# Fitting a helical minibinder to an HMG box protein

A phenylalanine, flanked by leucines on neighbouring helices, marks the binding site on our target, an HMG box domain-containing protein from Diversispora.

Target sequence: MDLQTRANNLLINLNIHPPPNIENVINSKNFKKSSRRHGNYTGFKLLRFNVANKSKLLGENNPFIISKISNFLWENSTKREKSEYIDLAKRIKALLRNKKMTIP

Starting binder, 75 residues: NEEEELEREIEELRREYERVQNEISRIARAIEALSGSGSEEKKALKREKDRLFNEAMKIKIRLQRRKRELAEAQQ

The two are predicted to dock like this:
Amino acid sequence: MDLQTRANNLLINLNIHPPPNIENVINSKNFKKSSRRHGNYTGFKLLRFNVANKSKLLGENNPFIISKISNFLWENSTKREKSEYIDLAKRIKALLRNKKMTIP
Amino acid sequence: NEEEELEREIEELRREYERVQNEISRIARAIEALSGSGSEEKKALKREKDRLFNEAMKIKIRLQRRKRELAEAQQ
Repeated sequence: MDLQTRANNLLINLNIHPPPNIENVINSKNFKKSSRRHGNYTGFKLLRFNVANKSKLLGENNPFIISKISNFLWENSTKREKSEYIDLAKRIKALLRNKKMTIP
Repeated sequence: NEEEELEREIEELRREYERVQNEISRIARAIEALSGSGSEEKKALKREKDRLFNEAMKIKIRLQRRKRELAEAQQ
């Protein structure tokens, strides 16, 4: 199955608005691993994180496919929808700074 | 009212999505009819199918958005 067909199958099954709860993000294993590598999150990175998690549940782990879908979904999101992810990123940054959270 | 307008837009988007999906199916059958024949014609049909699929997904995204807005208006 080629990469385009795999990406199409994911797009049919994904609904990533609204973003996930802040607790679900900060307590996830994949977020804790990613946060150890860089401390900055943008709205797009959180959308990509949500896409990656849902794609994994559907059996897709290819990072190029996940990035392609994330770009498409971000490009087709409204200002409000993007703002929800951007606001989530701001809340996460504030939480991590205030608690000095080190995610193993 | 706002709810009635959203319901009309949702139905219009459903019909548009259905029309695009029917066209994708017609192209998929045309591709199958060309099995084992000239790769250029088959490639062109595959590109058109991909273009239509992207259109369908944009419609799906708009449909999901309107449904969320309807749910919010009903709160």

Every structure and binding effect here is computed rather than measured. Swaps are always in the binder, on its second helix unless noted. Each design modifies the running best, initially the starting binder.

## The hydrophobic patch and its borders

Binder Lys60 hydrogen-bonds to target Ile12's backbone, and binder Arg68 forms a salt bridge with target Glu84. Would Lys60Glu/Arg68Asp bind better or worse than the running best?

Prediction: Neither; about the same. The binder repositions, with Glu60 against target Asn8 and Ile12 and binder Asp68 unpartnered. The move may offset the lost bridge.

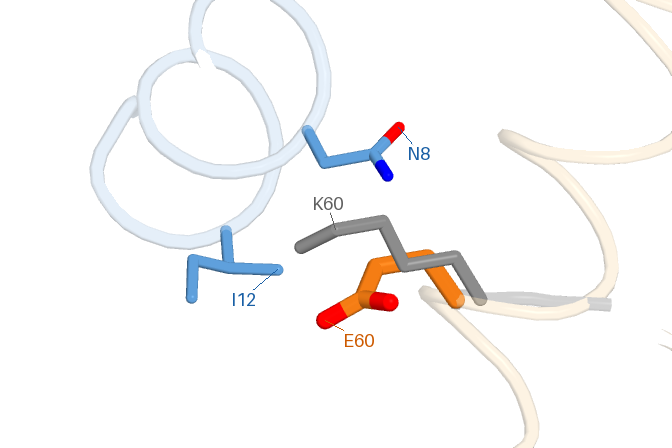
Lys60Glu near target Asn8 and Ile12 (blue), with the old side chain gray, the new one orange and the old binder overlaid on the new pose. Only one of the repeated predictions is pictured each time, with dashes for its possible hydrogen bonds; the discussion ignores those that don't recur across predictions.

Binder Asp50 grazes target Gln4, and binder Gln64 rests on target Asn15. Would Asp50Thr/Gln64His improve our hit?

Prediction: No, a lateral change. Binder His64 hydrogen-bonds to target Leu14's backbone while binder Lys60 loses its backbone bond, perhaps an even trade.

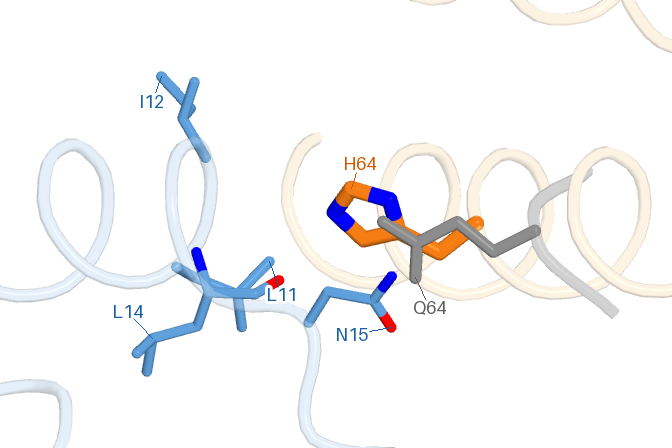
Gln64His with target Leu14 and Asn15.

Binder Met57 touches target Leu11, Ile12 and Phe72; binder Ile61 touches target Phe72 and Leu73. What is your verdict on Asp50His/Met57Ile/Ile61Gln?

Prediction: Strongly unfavourable. No reliable binding arrangement emerges. Branching at 57 or polarity at 61 may spoil the hydrophobic fit.

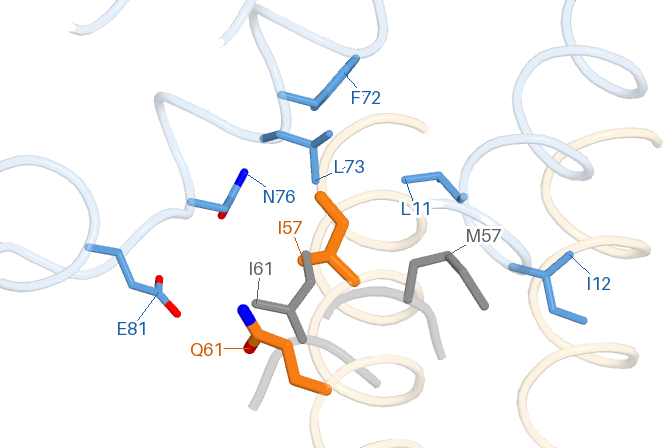
Met57Ile/Ile61Gln with target Leu11, Ile12, Phe72 and Leu73.

Binder Phe53 covers target Asn8, Leu11 and Ile12. Binder Arg65 pairs with target Glu81, touches Thr78 and hydrogen-bonds to Asn76's backbone. Would Phe53Tyr/Arg65Glu bind better or worse?

Prediction: Far worse. The binder's placement becomes uncertain. Repulsion from target Glu81 is plausible, though the added hydroxyl could also contribute.

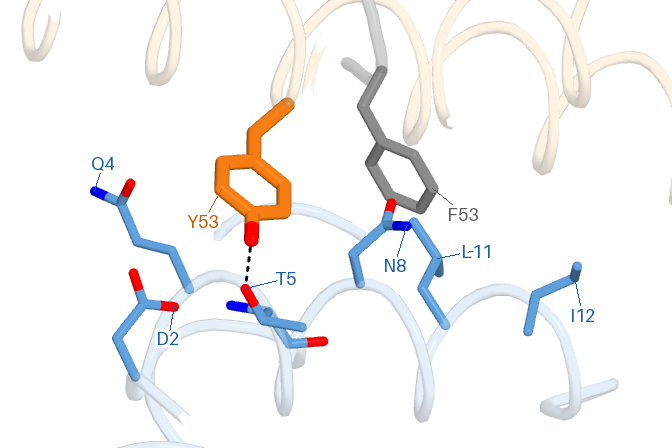
Phe53Tyr with target Asn8, Leu11 and Ile12.

Binder Gln64 and Arg65 meet target Asn15 and Glu81, respectively. Would Gln64His/Arg65Gln improve our hit?

Prediction: No, a sideways step. Binder His64 reaches target Ile12 in a different pose, which may compensate for binder Gln65 having no steady partner.

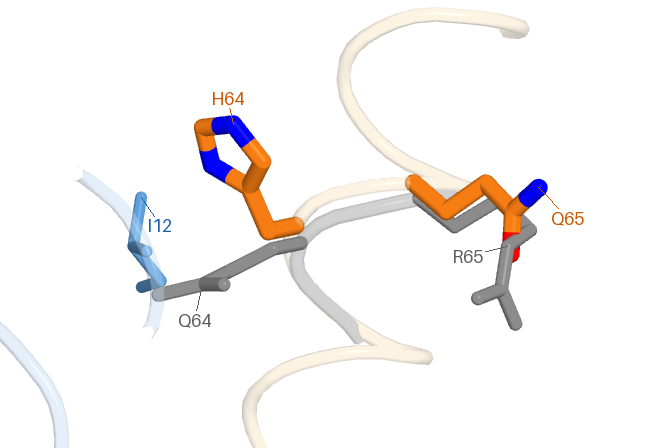
Gln64His/Arg65Gln near target Ile12, with the old binder overlaid on the new pose.

Binder Lys60 and Arg65 both hydrogen-bond to target backbone. How would you judge Lys60Asp/Arg65His?

Prediction: Unfavourable; expected binding falls sharply. The binder shifts, leaving His65 unengaged and Asp60 against target Asn8. Losing both backbone bonds and a salt bridge probably hurts.

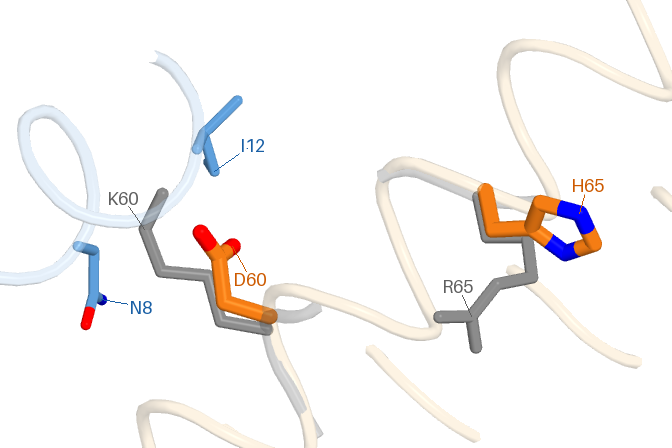
Lys60Asp/Arg65His with target Asn8 and Ile12, the old binder overlaid on the new pose.

## Target Phe72 and the charged edge

Binder Asn54 leans on target Phe72, while binder Arg68 meets target Pro18 and Glu84. Would Asn54Ser/Arg68Asp bind better or worse?

Prediction: Much worse. No dependable pose appears. Aspartate may repel target Glu84, although an earlier design tolerates the same swap.

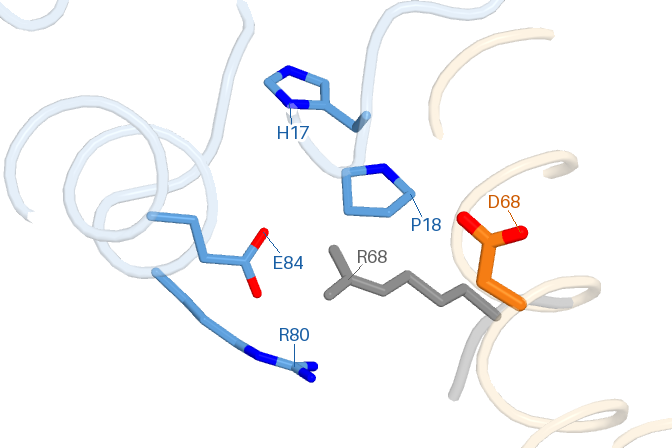
Arg68Asp with target Pro18, Arg80 and Glu84.

Binder Phe53 touches the hydrophobic patch, while binder Arg65 and Glu72 pair with target Glu81 and Arg80. Would Phe53Leu/Arg65Lys/Glu72Arg improve our hit?

Prediction: No, a large setback. The complex is poorly defined. Lysine may miss arginine's hydrogen bonds, and binder Arg72 may repel target Arg80.

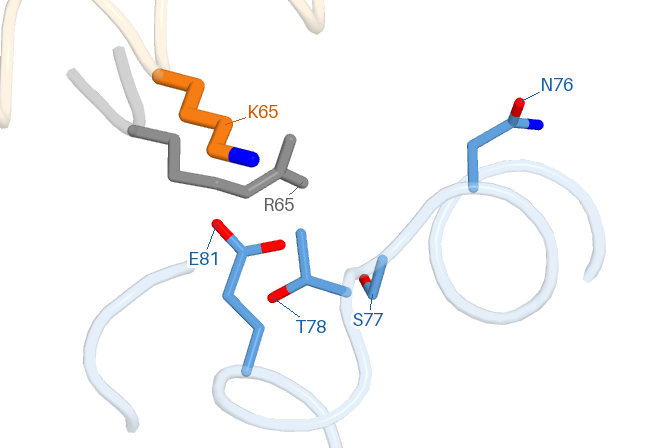
Arg65Lys with target Asn76, Thr78 and Glu81.

Binder Asn54 and Ile61 both touch target Phe72. What is your verdict on Asn54Gly/Ile61Lys?

Prediction: Very unfavourable. The binder finds no convincing seat. Glycine may loosen the helix, and lysine would bring charge into a hydrophobic contact.

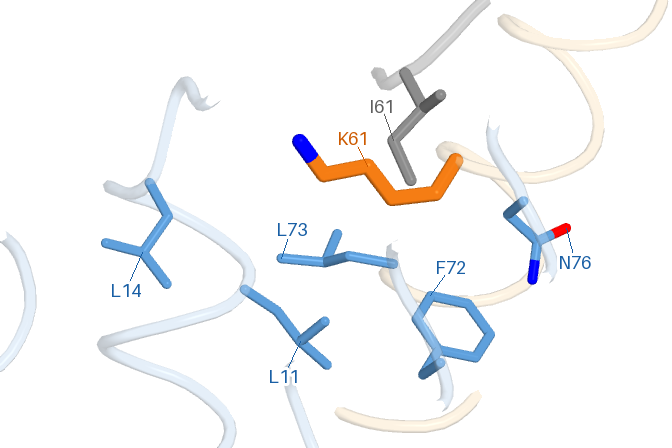
Ile61Lys with target Leu11, Phe72 and Leu73.

Binder Asn54 contacts target Phe72; binder Ala56 has no steady partner. Would Asn54Thr/Ala56His bind better or worse?

Prediction: Better, and this becomes the running best. Binder Thr54 keeps the ring contact, His56 stays free, and Lys60 gains a hydrogen bond to target Leu14's backbone. Threonine's methyl may suit the ring, but neither swap is tested alone.

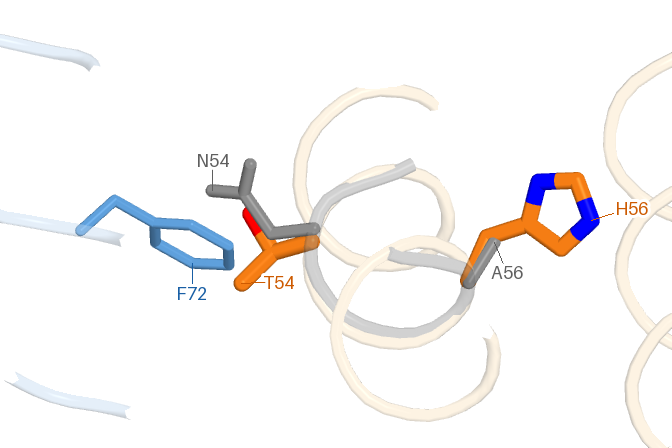
Asn54Thr/Ala56His with target Phe72.

Binder Met57 spans the hydrophobic patch, and binder Arg68 pairs with target Glu84. Would Met57Leu/Arg68Phe improve our hit?

Prediction: No, a major setback. No trustworthy pose results, possibly because leucine lacks methionine's reach or phenylalanine cannot form the salt bridge.

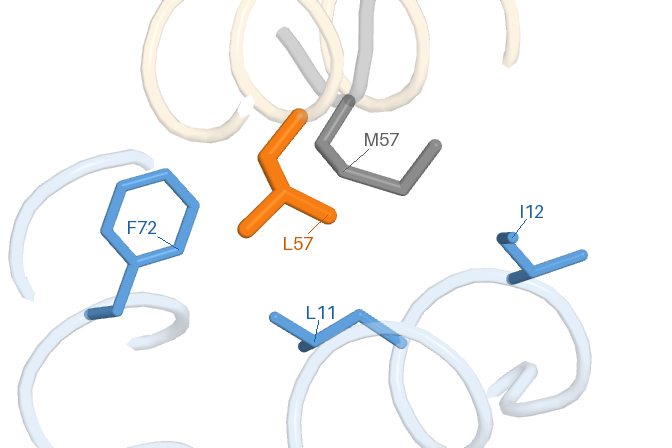
Met57Leu with target Leu11, Ile12 and Phe72.

Binder Glu32, on the first helix, lacks target contact. Binder Thr54 and Glu72 meet target Phe72 and Arg80, respectively. How would you judge Glu32Gln/Thr54Ile/Glu72Ala?

Prediction: Unfavourable; modelled binding goes down. Binder Ile54 only skims the ring and Ala72 loses the salt bridge; either could explain the decline.

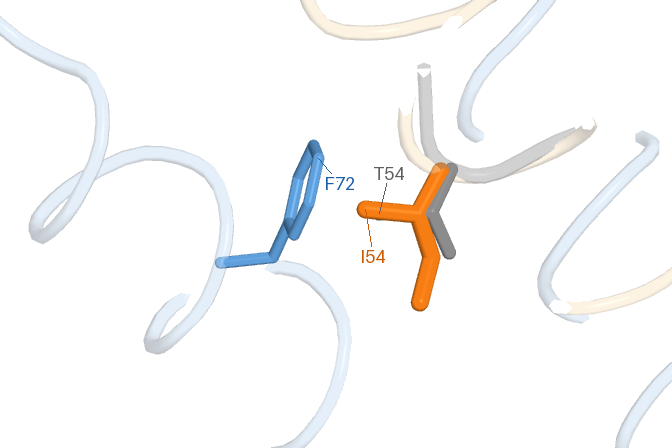
Thr54Ile with target Phe72.

## The helix end around target Ile12

Binder Ser35, in a loop, has no target partner, and Thr54 touches target Phe72. Binder Lys60 hydrogen-bonds to the backbone of target Leu11, Ile12 and Leu14. Would Ser35Lys/Thr54Leu/Lys60His bind better or worse?

Prediction: Better, and all three swaps join the running best. Binder His60 keeps those bonds and adds packing against target Leu11, while binder His56 now reaches target Ile12. Binder Leu54 retains the ring contact, and Lys35 stays free. Snugger packing may explain the gain, though credit cannot be divided.

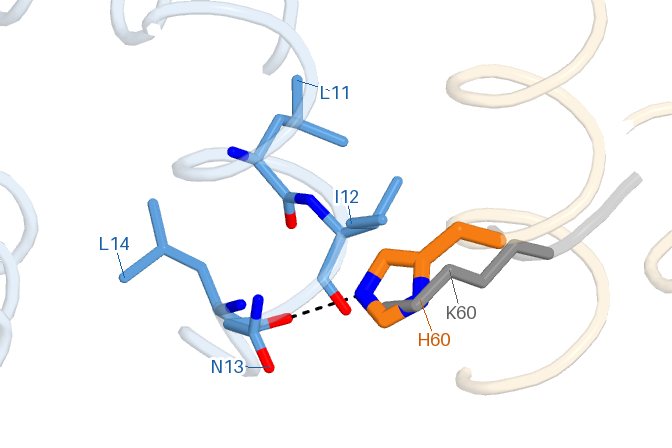
Lys60His with target Leu11, Ile12 and Leu14.

Binder Tyr17, on the first helix, brushes target Ile12. Binder Phe53 now lies against target Gln4, Thr5 and Asn8, and binder Leu54 against target Phe72. Would Tyr17Lys/Phe53Leu/Leu54Ile improve our hit?

Prediction: No, a lateral change. Binder Lys17 is unengaged, but Leu53 and Ile54 preserve most of the packing, suggesting some freedom in hydrophobic shape.

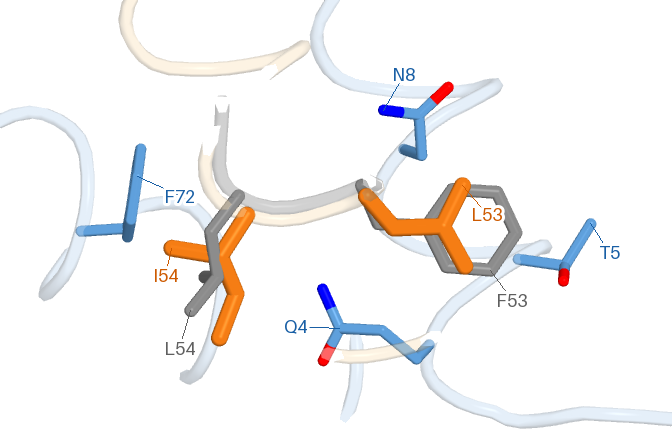
Phe53Leu/Leu54Ile with target Gln4, Asn8 and Phe72.

Binder Lys49 grazes target Thr5, while binder His56 and Arg65 engage target Ile12 and Glu81. What is your verdict on Lys49Tyr/His56Gln/Arg65Gln?

Prediction: Unfavourable; computed binding drops steeply. Binder Tyr49 and Gln56 make no steady contact. Binder Gln65 hydrogen-bonds to target Asn76 and Glu81 but lacks a charge, which may matter alongside the lost packing.

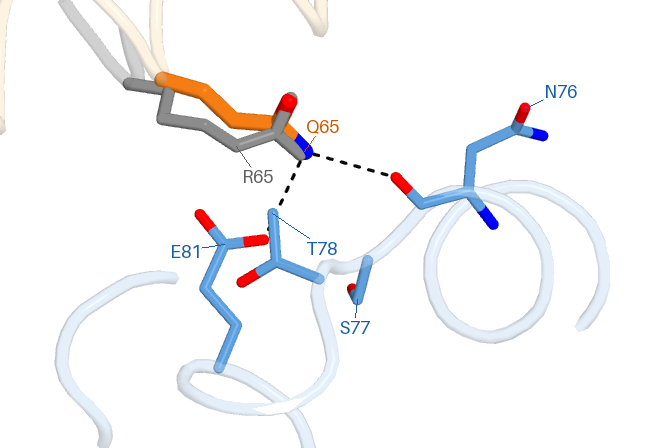
Arg65Gln with target Asn76, Thr78 and Glu81.

## Across the site, from target Gln4 to Glu84

Binder Leu54 rests on target Phe72, and binder Arg68 meets target Pro18 and Glu84. Would Leu54Tyr/Arg68Trp bind better or worse?

Prediction: Far worse. Binder Tyr54 keeps the ring contact, but Trp68 disengages and His60 loses backbone bonds. Bulk seems a poor substitute for the salt bridge.

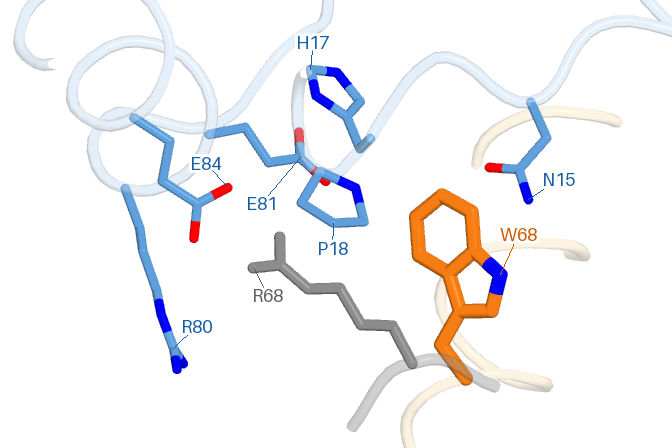
Arg68Trp with target Pro18, Arg80 and Glu84.

Binder Asp50 just reaches target Gln4, and binder Leu54 touches target Phe72. Would Asp50Gln/Leu54Lys improve our hit?

Prediction: No, it comes out about level. Binder Gln50 settles against target Gln4, and binder Lys54 still contacts the ring, probably through its hydrocarbon stem.

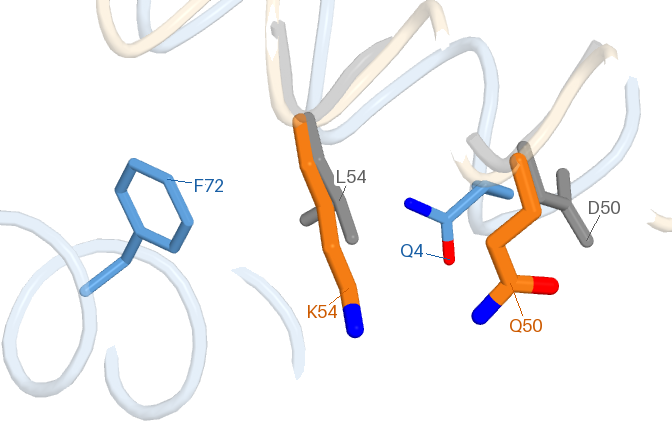
Asp50Gln/Leu54Lys with target Gln4 and Phe72.

Binder Asp50, Leu54 and Arg68 still face target Gln4, Phe72 and Glu84, respectively. How would you judge Asp50Asn/Leu54Tyr/Arg68Met?

Prediction: Strongly unfavourable. Binder Asn50 and Tyr54 keep similar contacts, but Met68 has none, and His56 and His60 lose contacts around target Ile12. The missing charge is a likely contributor, though tyrosine could share the blame.

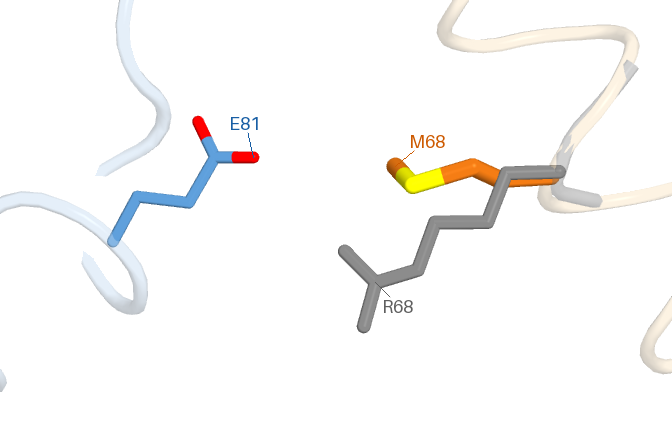
Arg68Met near target Glu81, with the old binder overlaid on the new pose.

With binder Leu54 on target Phe72 and binder Arg68 paired with target Glu84, would Leu54Ile/Arg68Met bind better or worse?

Prediction: Much worse. Binder Ile54 only brushes the ring, and Met68 is unpartnered. Since an earlier design tolerates Leu54Ile, losing arginine is the likelier cause.

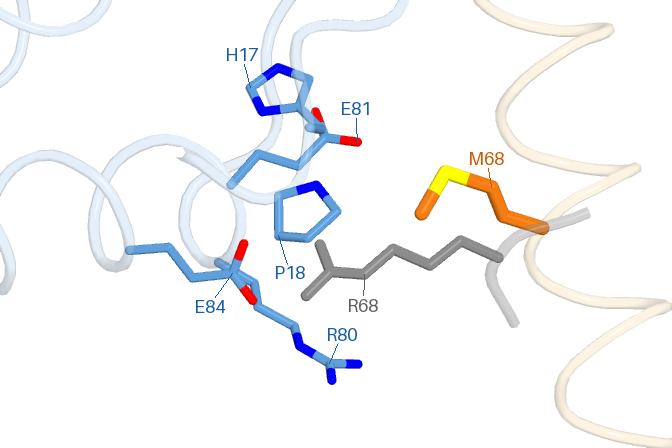
Arg68Met with target Pro18, Arg80 and Glu84.

## The whole interface

The overall best design is Ser35Lys/Asn54Leu/Ala56His/Lys60His. It is predicted to bind better than the start, with a confidently modelled interface.

Final sequence: NEEEELEREIEELRREYERVQNEISRIARAIEALKGSGSEEKKALKREKDRLFLEHMKIHIRLQRRKRELAEAQQ

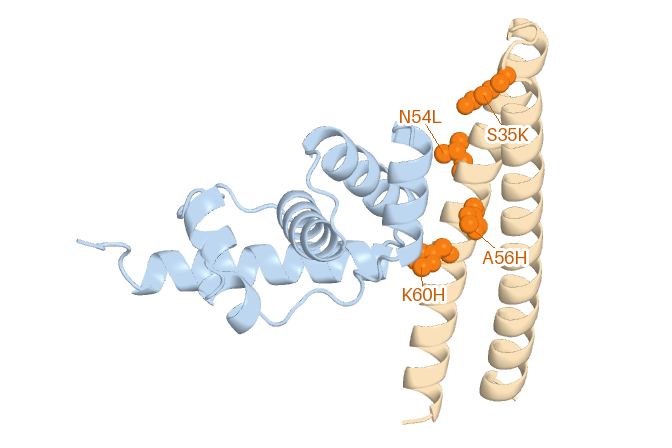
The final complex, with the target pale blue, the binder pale orange and side chains that differ from the start as orange spheres.

The predictions favour a helix with a hydrophobic centre: binder Met57 and Ile61 over the patch formed by target Leu11, Phe72 and Leu73. Beside them, binder position 53 accepts phenylalanine or leucine, and 54 suits leucine but can accommodate lysine. Binder His56 and His60 fit around target Ile12, with His60 hydrogen-bonding to the backbone where that target helix ends.

At the charged edge, the predictions favour binder Arg65, Arg68 and Glu72 opposite target Glu81, Glu84 and Arg80. Designs that replace either arginine fare far worse or, in a different pose, merely break even. Because swaps always come in groups, the cautions are inferences: avoid removing those charges, putting polar side chains at binder position 61, or trading Met57 for a branched side chain.